Engineer: The site on this DUF3846 domain-containing protein mixes exposed strand backbone, hydrophobic side chains and charges beside a helix. How does a nanobody satisfy them together?

The target is: MSTTCTALVIPARLGDALKTVALEATTNTLQQLVGGHLESVSRGDWHVYLNAEGHLMNLPANIRAAQLIREAGLDLSDAARGTAVFLGRTERGGEADVPEHLLRRAAEMFGSPLAA

The starting nanobody is: QVQLVESGGGLVQAGGSLRLSCAVSGRTSSIGIMGWFRQAPGKEREFVAGIFWNANATYVADSAKGRFTISRDNAKNSVYLQMDSLKPEDTALYYCAASRFSNIAIIDDEGAYGYWGQGTQVTVSS

Here is the predicted structure of the unmutated complex.
């Protein structure tokens, strides 16, 4: 059975609130959220899914997602487009709940109340 | 094009549970997201929970998080709201709604929902 994870979802439009979403982290579910084929970037105990074709589809830049990713030392400002889905990453590379430290940092940076 | 019929409402004591059902019929291929909303007397309608029609992703309003669970059964074209640990402030008319958009940003936006049921009453006594 697939396990439900809590993801941090950051929509690209600044007026759209960050959401914590309960999901089964299957390819289909993640593709529905990002609106297309997946690409991912991993850092430590978390990773983020993005639309692999975001540039070709002319998706809007996701400034908040790019800033959060930059906290981990990676500049994706041109590549982070459309909805971004952040999840936790197990020691073996599997899916887990988004870490609390990432939720807290996002709240600090963007002023959004996030559900725990 | 899409018709929604809620059922399962009723009177329940505080601390109790109810399961609401929403039967979906018509052109279900046009549905992206389903949602439950509620309206208490004298208050504006508010979002309770939402689910993607074609993915296993859900979002629950803060007031219901940890107590309410939204689910669906595609074989029965039905969406459910399991309500546990009910409180008197949960008393409201509960609506099932459908949106053609599959976008997490609008899952809690009443204006994005084009199809609505007639509602089912939930009354929680102290």
């Amino acid at each position: 059975m697939s396990t439900t994870c809590t993801a941090l979802v950051i929509p690209a439009r600044l007026g759209d609130a960050l959401k914590t979403v309960a999901l089964e982290a299957t390819t289909n579910t993640l593709q529905q959220l990002v609106g297309g084929h997946l690409e991912s970037v991993s850092r430590g105990d978390w990773h983020v899914y993005l639309n692999a074709e975001g540039h070709l589809m002319n998706l809007p830049a996701n400034i908040r997602a790019a800033q959060l990713i930059r906290e981990a030392g990676l500049d994706l400002s041109d590549a982070a487009r459309g909805t971004a889905v952040f999840l936790g990453r197990t020691e073996r590379g599997g899916e887990a709940d988004v870490p609390e430290h990432l939720l807290r940092r996002a709240a600090e940076m963007f002023g959004s109340p996030l559900a725990a | 094009q899409v018709q929604l019929v809620e059922s399962g409402g009723g009177l329940v004591q505080a601390g109790g549970s109810l399961r609401l059902s929403c039967a979906v019929s018509g052109r279900t291929s046009s549905i992206g997201i389903m949602g439950w909303f509620r309206q208490a007397p004298g208050k504006e309608r508010e979002f309770v929970a939402g689910i993607f029609w074609n993915a296993n992703a859900t979002y629950v309003a803060d007031s219901a998080k940890g107590r309410f669970t939204i689910s669906r059964d595609n074989a029965k074209n039905s969406v459910y709201l399991q309500m546990d640990s009910l409180k008197p402030e949960d008393t409201a008319l509960y609506y099932c709604a459908a949106s053609r958009f599959s976008n997490i940003a609008i899952i809690d936006d009443e204006g994005a929902y084009g199809y609505w049921g007639q509602g089912t009453q939930v009354t929680v006594s102290s």

Analyst: Its CDR2 pairs with the target's backbone at A22 and E24, while CDR3 covers the hydrophobic patch and K19. Numbering is sequential along each chain. Every structure and binding effect here is a model's prediction, with no assay behind it.

Engineer: Each round builds on the best design so far, the incumbent. Does the nanobody bind better with T to M at position 58, in CDR2?

Analyst: Yes, it is predicted to. M58 keeps threonine's backbone hydrogen bond to target A22 and adds packing against that residue, probably through its longer reach. M58 carries forward.

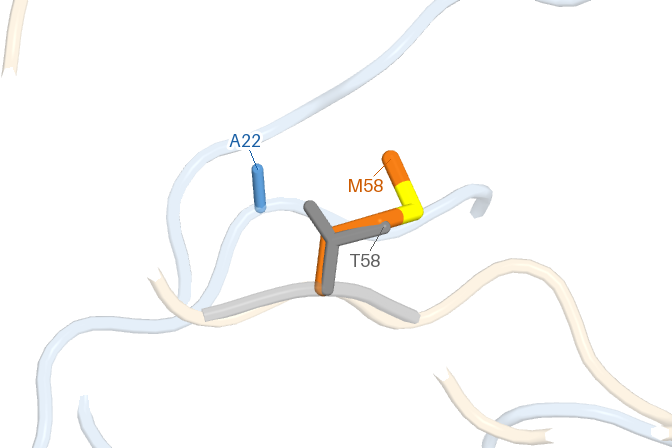
T to M at position 58 beside target A22, with the old side chain gray, the new one orange and target residues blue. These views use one predicted model apiece and draw its polar contacts as dashes; the text follows the consensus of the predictions, so the two can differ.

Engineer: Would A to H at position 55, in CDR2, bind weaker or stronger?

Analyst: Much weaker, the model suggests. A55 nestles against T29 and Q32 on the target's helix, and histidine yields no reliable pose. Its ring may be too large or polar there.

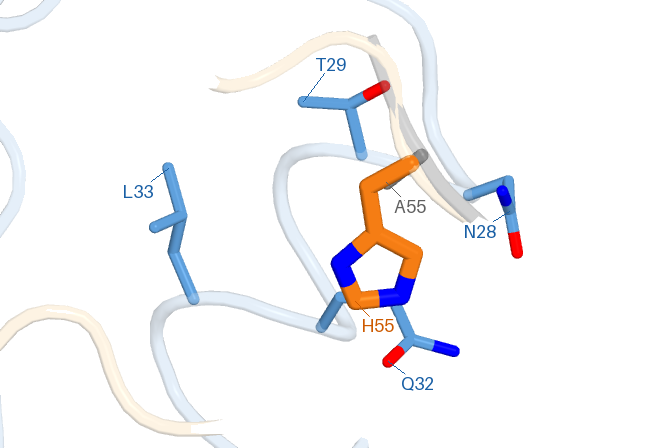
A to H at position 55, overlaid on the earlier pose, with target N28, T29, Q32 and L33.

Engineer: Is F to W at position 52, with A to E at 105, likely to hurt?

Analyst: Yes, badly, by prediction. F52 in CDR2 rests on target Q32 and L33, while A105 in CDR3 lies against P11 and D16, its backbone bonding to K19. The variant has no dependable placement. Tryptophan could crowd the helix, or glutamate could repel D16.

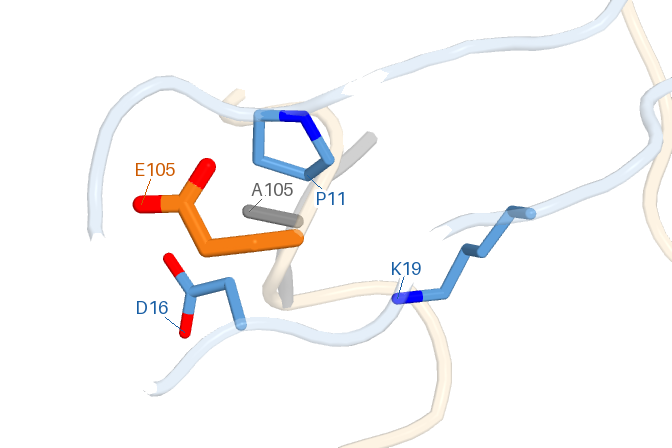
A to E at position 105, overlaid on the earlier pose, with target P11, D16 and K19.

Engineer: Does N to D at position 56, with A to G at 105, improve binding?

Analyst: No, it is predicted to be far worse. N56 in CDR2 hydrogen-bonds to target E24 and T29, and the variant's pose is uncertain. Aspartate might repel E24, and glycine removes the methyl group beside P11, but their effects cannot be separated.

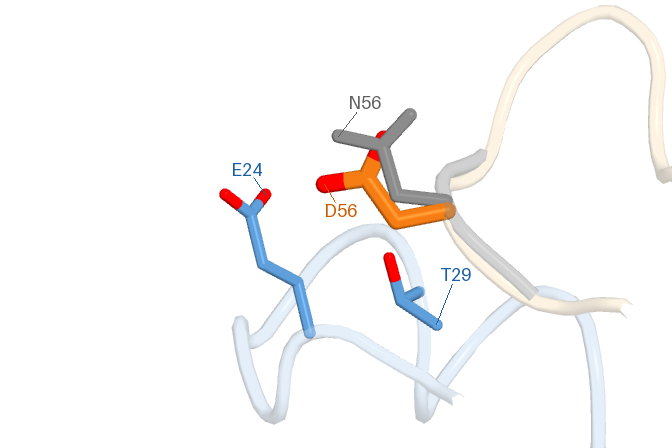
N to D at position 56, overlaid on the earlier pose, with target E24 and T29.

Engineer: Weaker or stronger with I to L at position 104 and I to T at 107, both in CDR3?

Analyst: Far weaker, as modelled. I104 sits among target V9, K19, V21 and L33, and I107 leans on K19. No trustworthy pose remains. Altered branching or lost hydrophobic surface could be responsible.

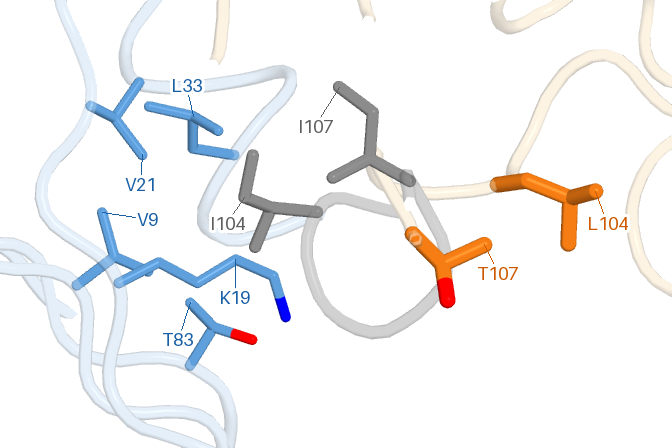
I to L at position 104 and I to T at 107, overlaid on the earlier pose, with target V9, K19, V21, L33 and T83.

Engineer: Would I to Q at position 104 hurt the interaction?

Analyst: Yes, a large loss is predicted, with no convincing pose. Glutamine puts a polar amide into isoleucine's largely hydrophobic patch, probably with little to repay the loss of water.

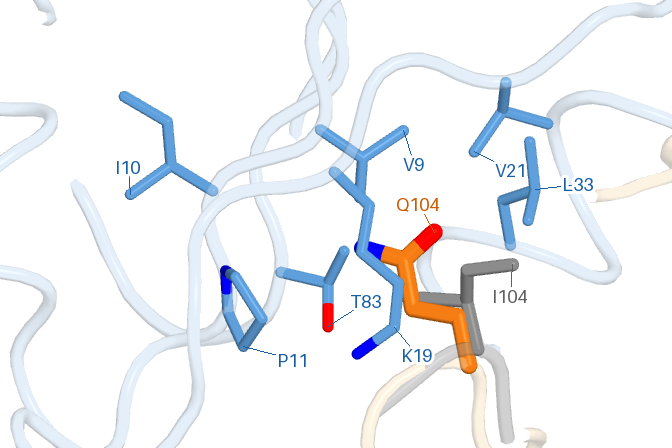
I to Q at position 104, overlaid on the earlier pose, with target residues including V9, V21 and L33.

Engineer: Is binding better with Y to N at position 59 and S to K at 102?

Analyst: No, the prediction is far worse. Y59 in CDR2 lies against target K19, while S102 in CDR3 only grazes Q32. The model cannot settle on a complex. Losing the ring or adding a long, charged side chain might explain that.

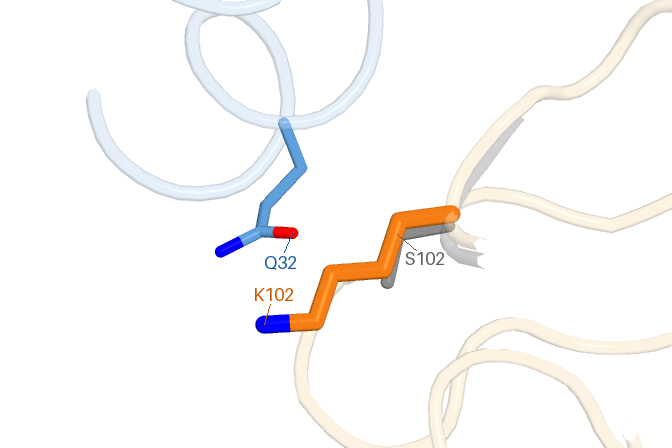
S to K at position 102, overlaid on the earlier pose, with target Q32.

Engineer: Would A to L at position 57, with S to Y at 102, be weaker or stronger?

Analyst: Much weaker, by prediction, and without a credible pose. A57 in CDR2 lightly brushes target V21, A22, L23, T29 and L33. Both substitutions add bulk, so either may overfill the space available.

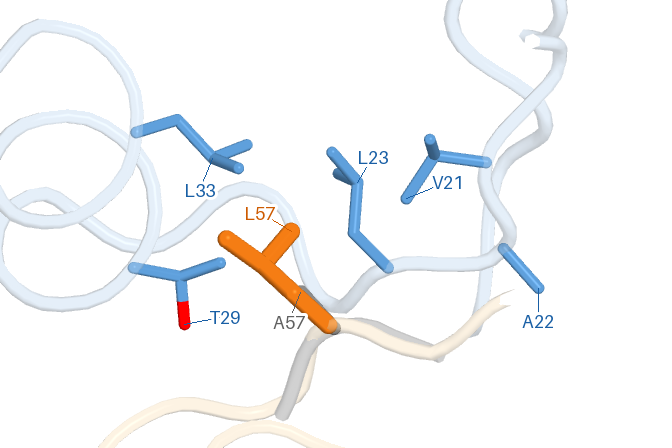
A to L at position 57, overlaid on the earlier pose, with target V21, A22, L23, T29 and L33.

Engineer: Is Y to E at position 59 likely to hurt?

Analyst: Yes, severely, the model says. Glutamate could in principle pair with target K19, yet no reliable pose emerges. The lysine's hydrocarbon stem may need tyrosine's flat ring, which asparagine also lacks.

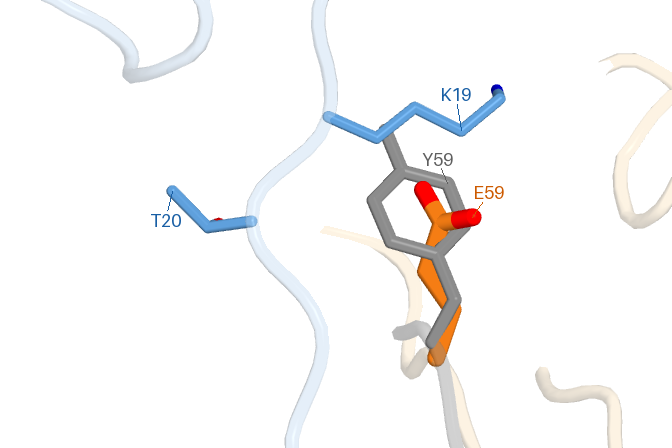
Y to E at position 59, with target K19 and T20.

Engineer: Does N to G at position 56 bind better?

Analyst: No, far worse is expected, and the placement is uncertain. Glycine could still make backbone hydrogen bonds, but it has no side chain to lay against target E24 and may loosen the loop.

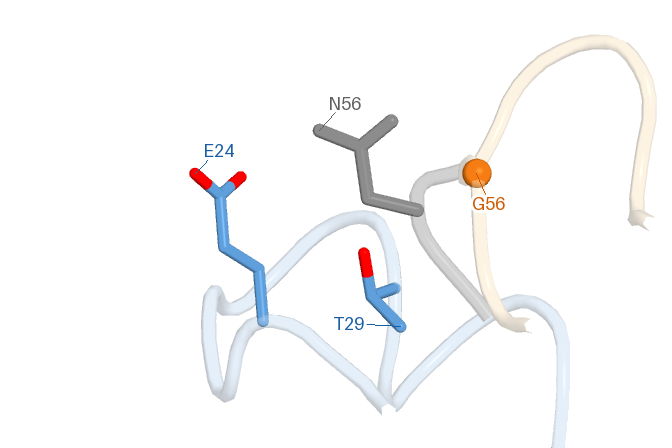
N to G at position 56, overlaid on the earlier pose, with target E24 and T29.

Engineer: Weaker or stronger with I to Y at position 104 and D to Q at 108?

Analyst: Far weaker in the prediction, with no dependable pose. D108 in CDR3 forms a salt bridge with target K19, which neutral glutamine cannot. Tyrosine may also overfill isoleucine's place, so neither takes the blame alone.

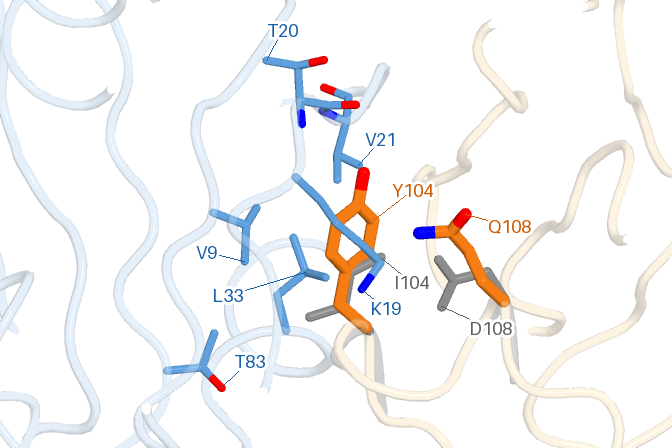
I to Y at position 104 and D to Q at 108, overlaid on the earlier pose, with target residues including V9, K19 and V21.

Engineer: Would I to L at position 104 hurt on its own?

Analyst: Yes, it is predicted to. Leucine reaches the same target residues, but F52 loses its packing on Q32, and A105 loses both its P11 contact and its backbone bond to K19. Different branching seems to shift the neighbors. The earlier pair fares worse, suggesting that threonine at 107 adds harm.

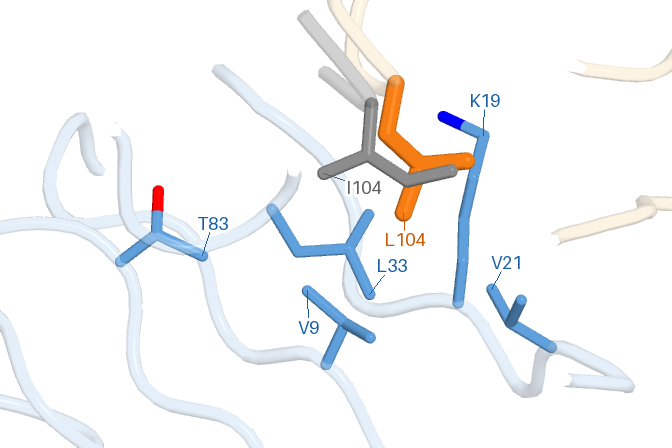
I to L at position 104, with target V9, K19, V21, L33 and T83.

Engineer: Does N to L at position 56, with S to G at 102, bind better?

Analyst: Yes, better in the model. L56 keeps the backbone pairing and packing with target E24, though the other hydrogen bonds to E24 and T29 disappear. G102 still skims Q32, and the nanobody's N54 gains a backbone bond to Q32. An uncharged side chain that packs may suffice at 56, but the credit belongs to the pair. Both carry forward.

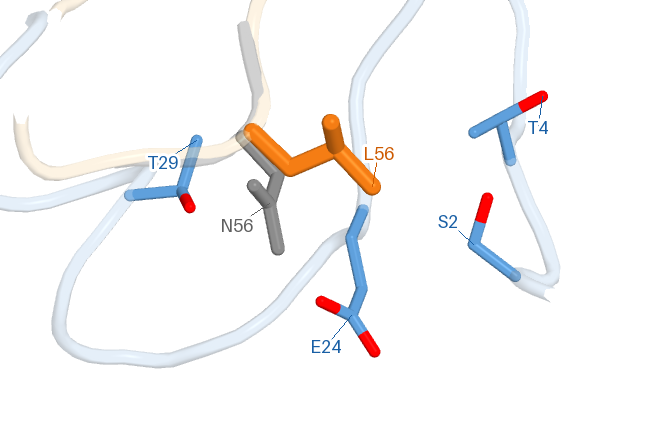
N to L at position 56, with target S2, T4, E24 and T29.

Engineer: Weaker or stronger with A to V at position 55 and G to S at 111?

Analyst: Stronger, by prediction. The incumbent's A55 packs only on target T29, whereas valine also covers N28 and Q32. G102 gains a backbone bond to Q32, while N54 loses those to N28 and Q32. Position 111 in CDR3 has no lasting target contact before or after, so compact valine is the likelier contributor, though it is never tried alone. Both carry forward.

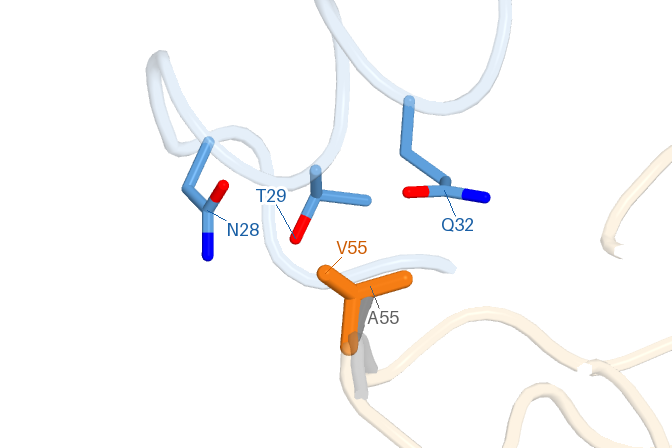
A to V at position 55, with target N28, T29 and Q32.

Engineer: Is L to P at position 56, with I to V at 104, likely to hurt?

Analyst: Yes, greatly, as modelled, leaving no convincing pose. Proline lacks a backbone NH and may disrupt the pairing with target E24. Valine shortens the side chain resting on V9 and V21. Either could be responsible.

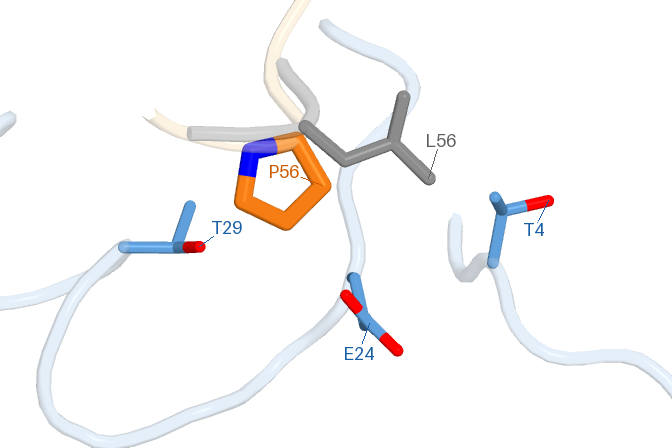
L to P at position 56, overlaid on the earlier pose, with target T4, E24 and T29.

Engineer: Which design comes out best?

Analyst: The incumbent with V55, L56, M58, G102 and S111. It has a confident modelled interface and is predicted to bind far better than the start.

Its sequence is: QVQLVESGGGLVQAGGSLRLSCAVSGRTSSIGIMGWFRQAPGKEREFVAGIFWNVLAMYVADSAKGRFTISRDNAKNSVYLQMDSLKPEDTALYYCAASRFGNIAIIDDESAYGYWGQGTQVTVSS

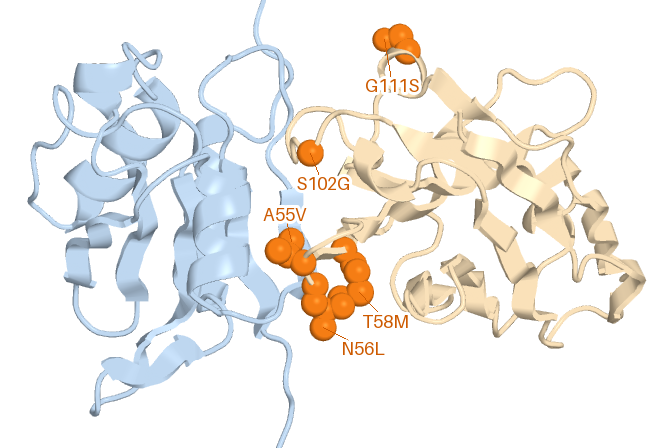
The final complex, with the target pale blue, the nanobody pale orange and side chains that differ from the start as orange spheres.

Engineer: What does this target want from a binder?

Analyst: The predictions favor CDR2 backbone pairing with target E24 and A22, backed by nonpolar side chains at 56 and 58. Against the helix, they favor compact valine at 55, with F52 retained and glycine at 102. The hydrophobic patch prefers isoleucine at 104, even over leucine. Around target K19, the best design keeps aromatic Y59, small A105, hydrophobic I107 and acidic D108, while framework K65 hydrogen-bonds to T20.

They disfavor histidine at 55, glycine at 56, glutamate at 59 and glutamine at 104. Bulk at 52, 57 or 102, acids facing target D16 or E24, and proline at 56 also look risky, though that evidence comes only from paired substitutions.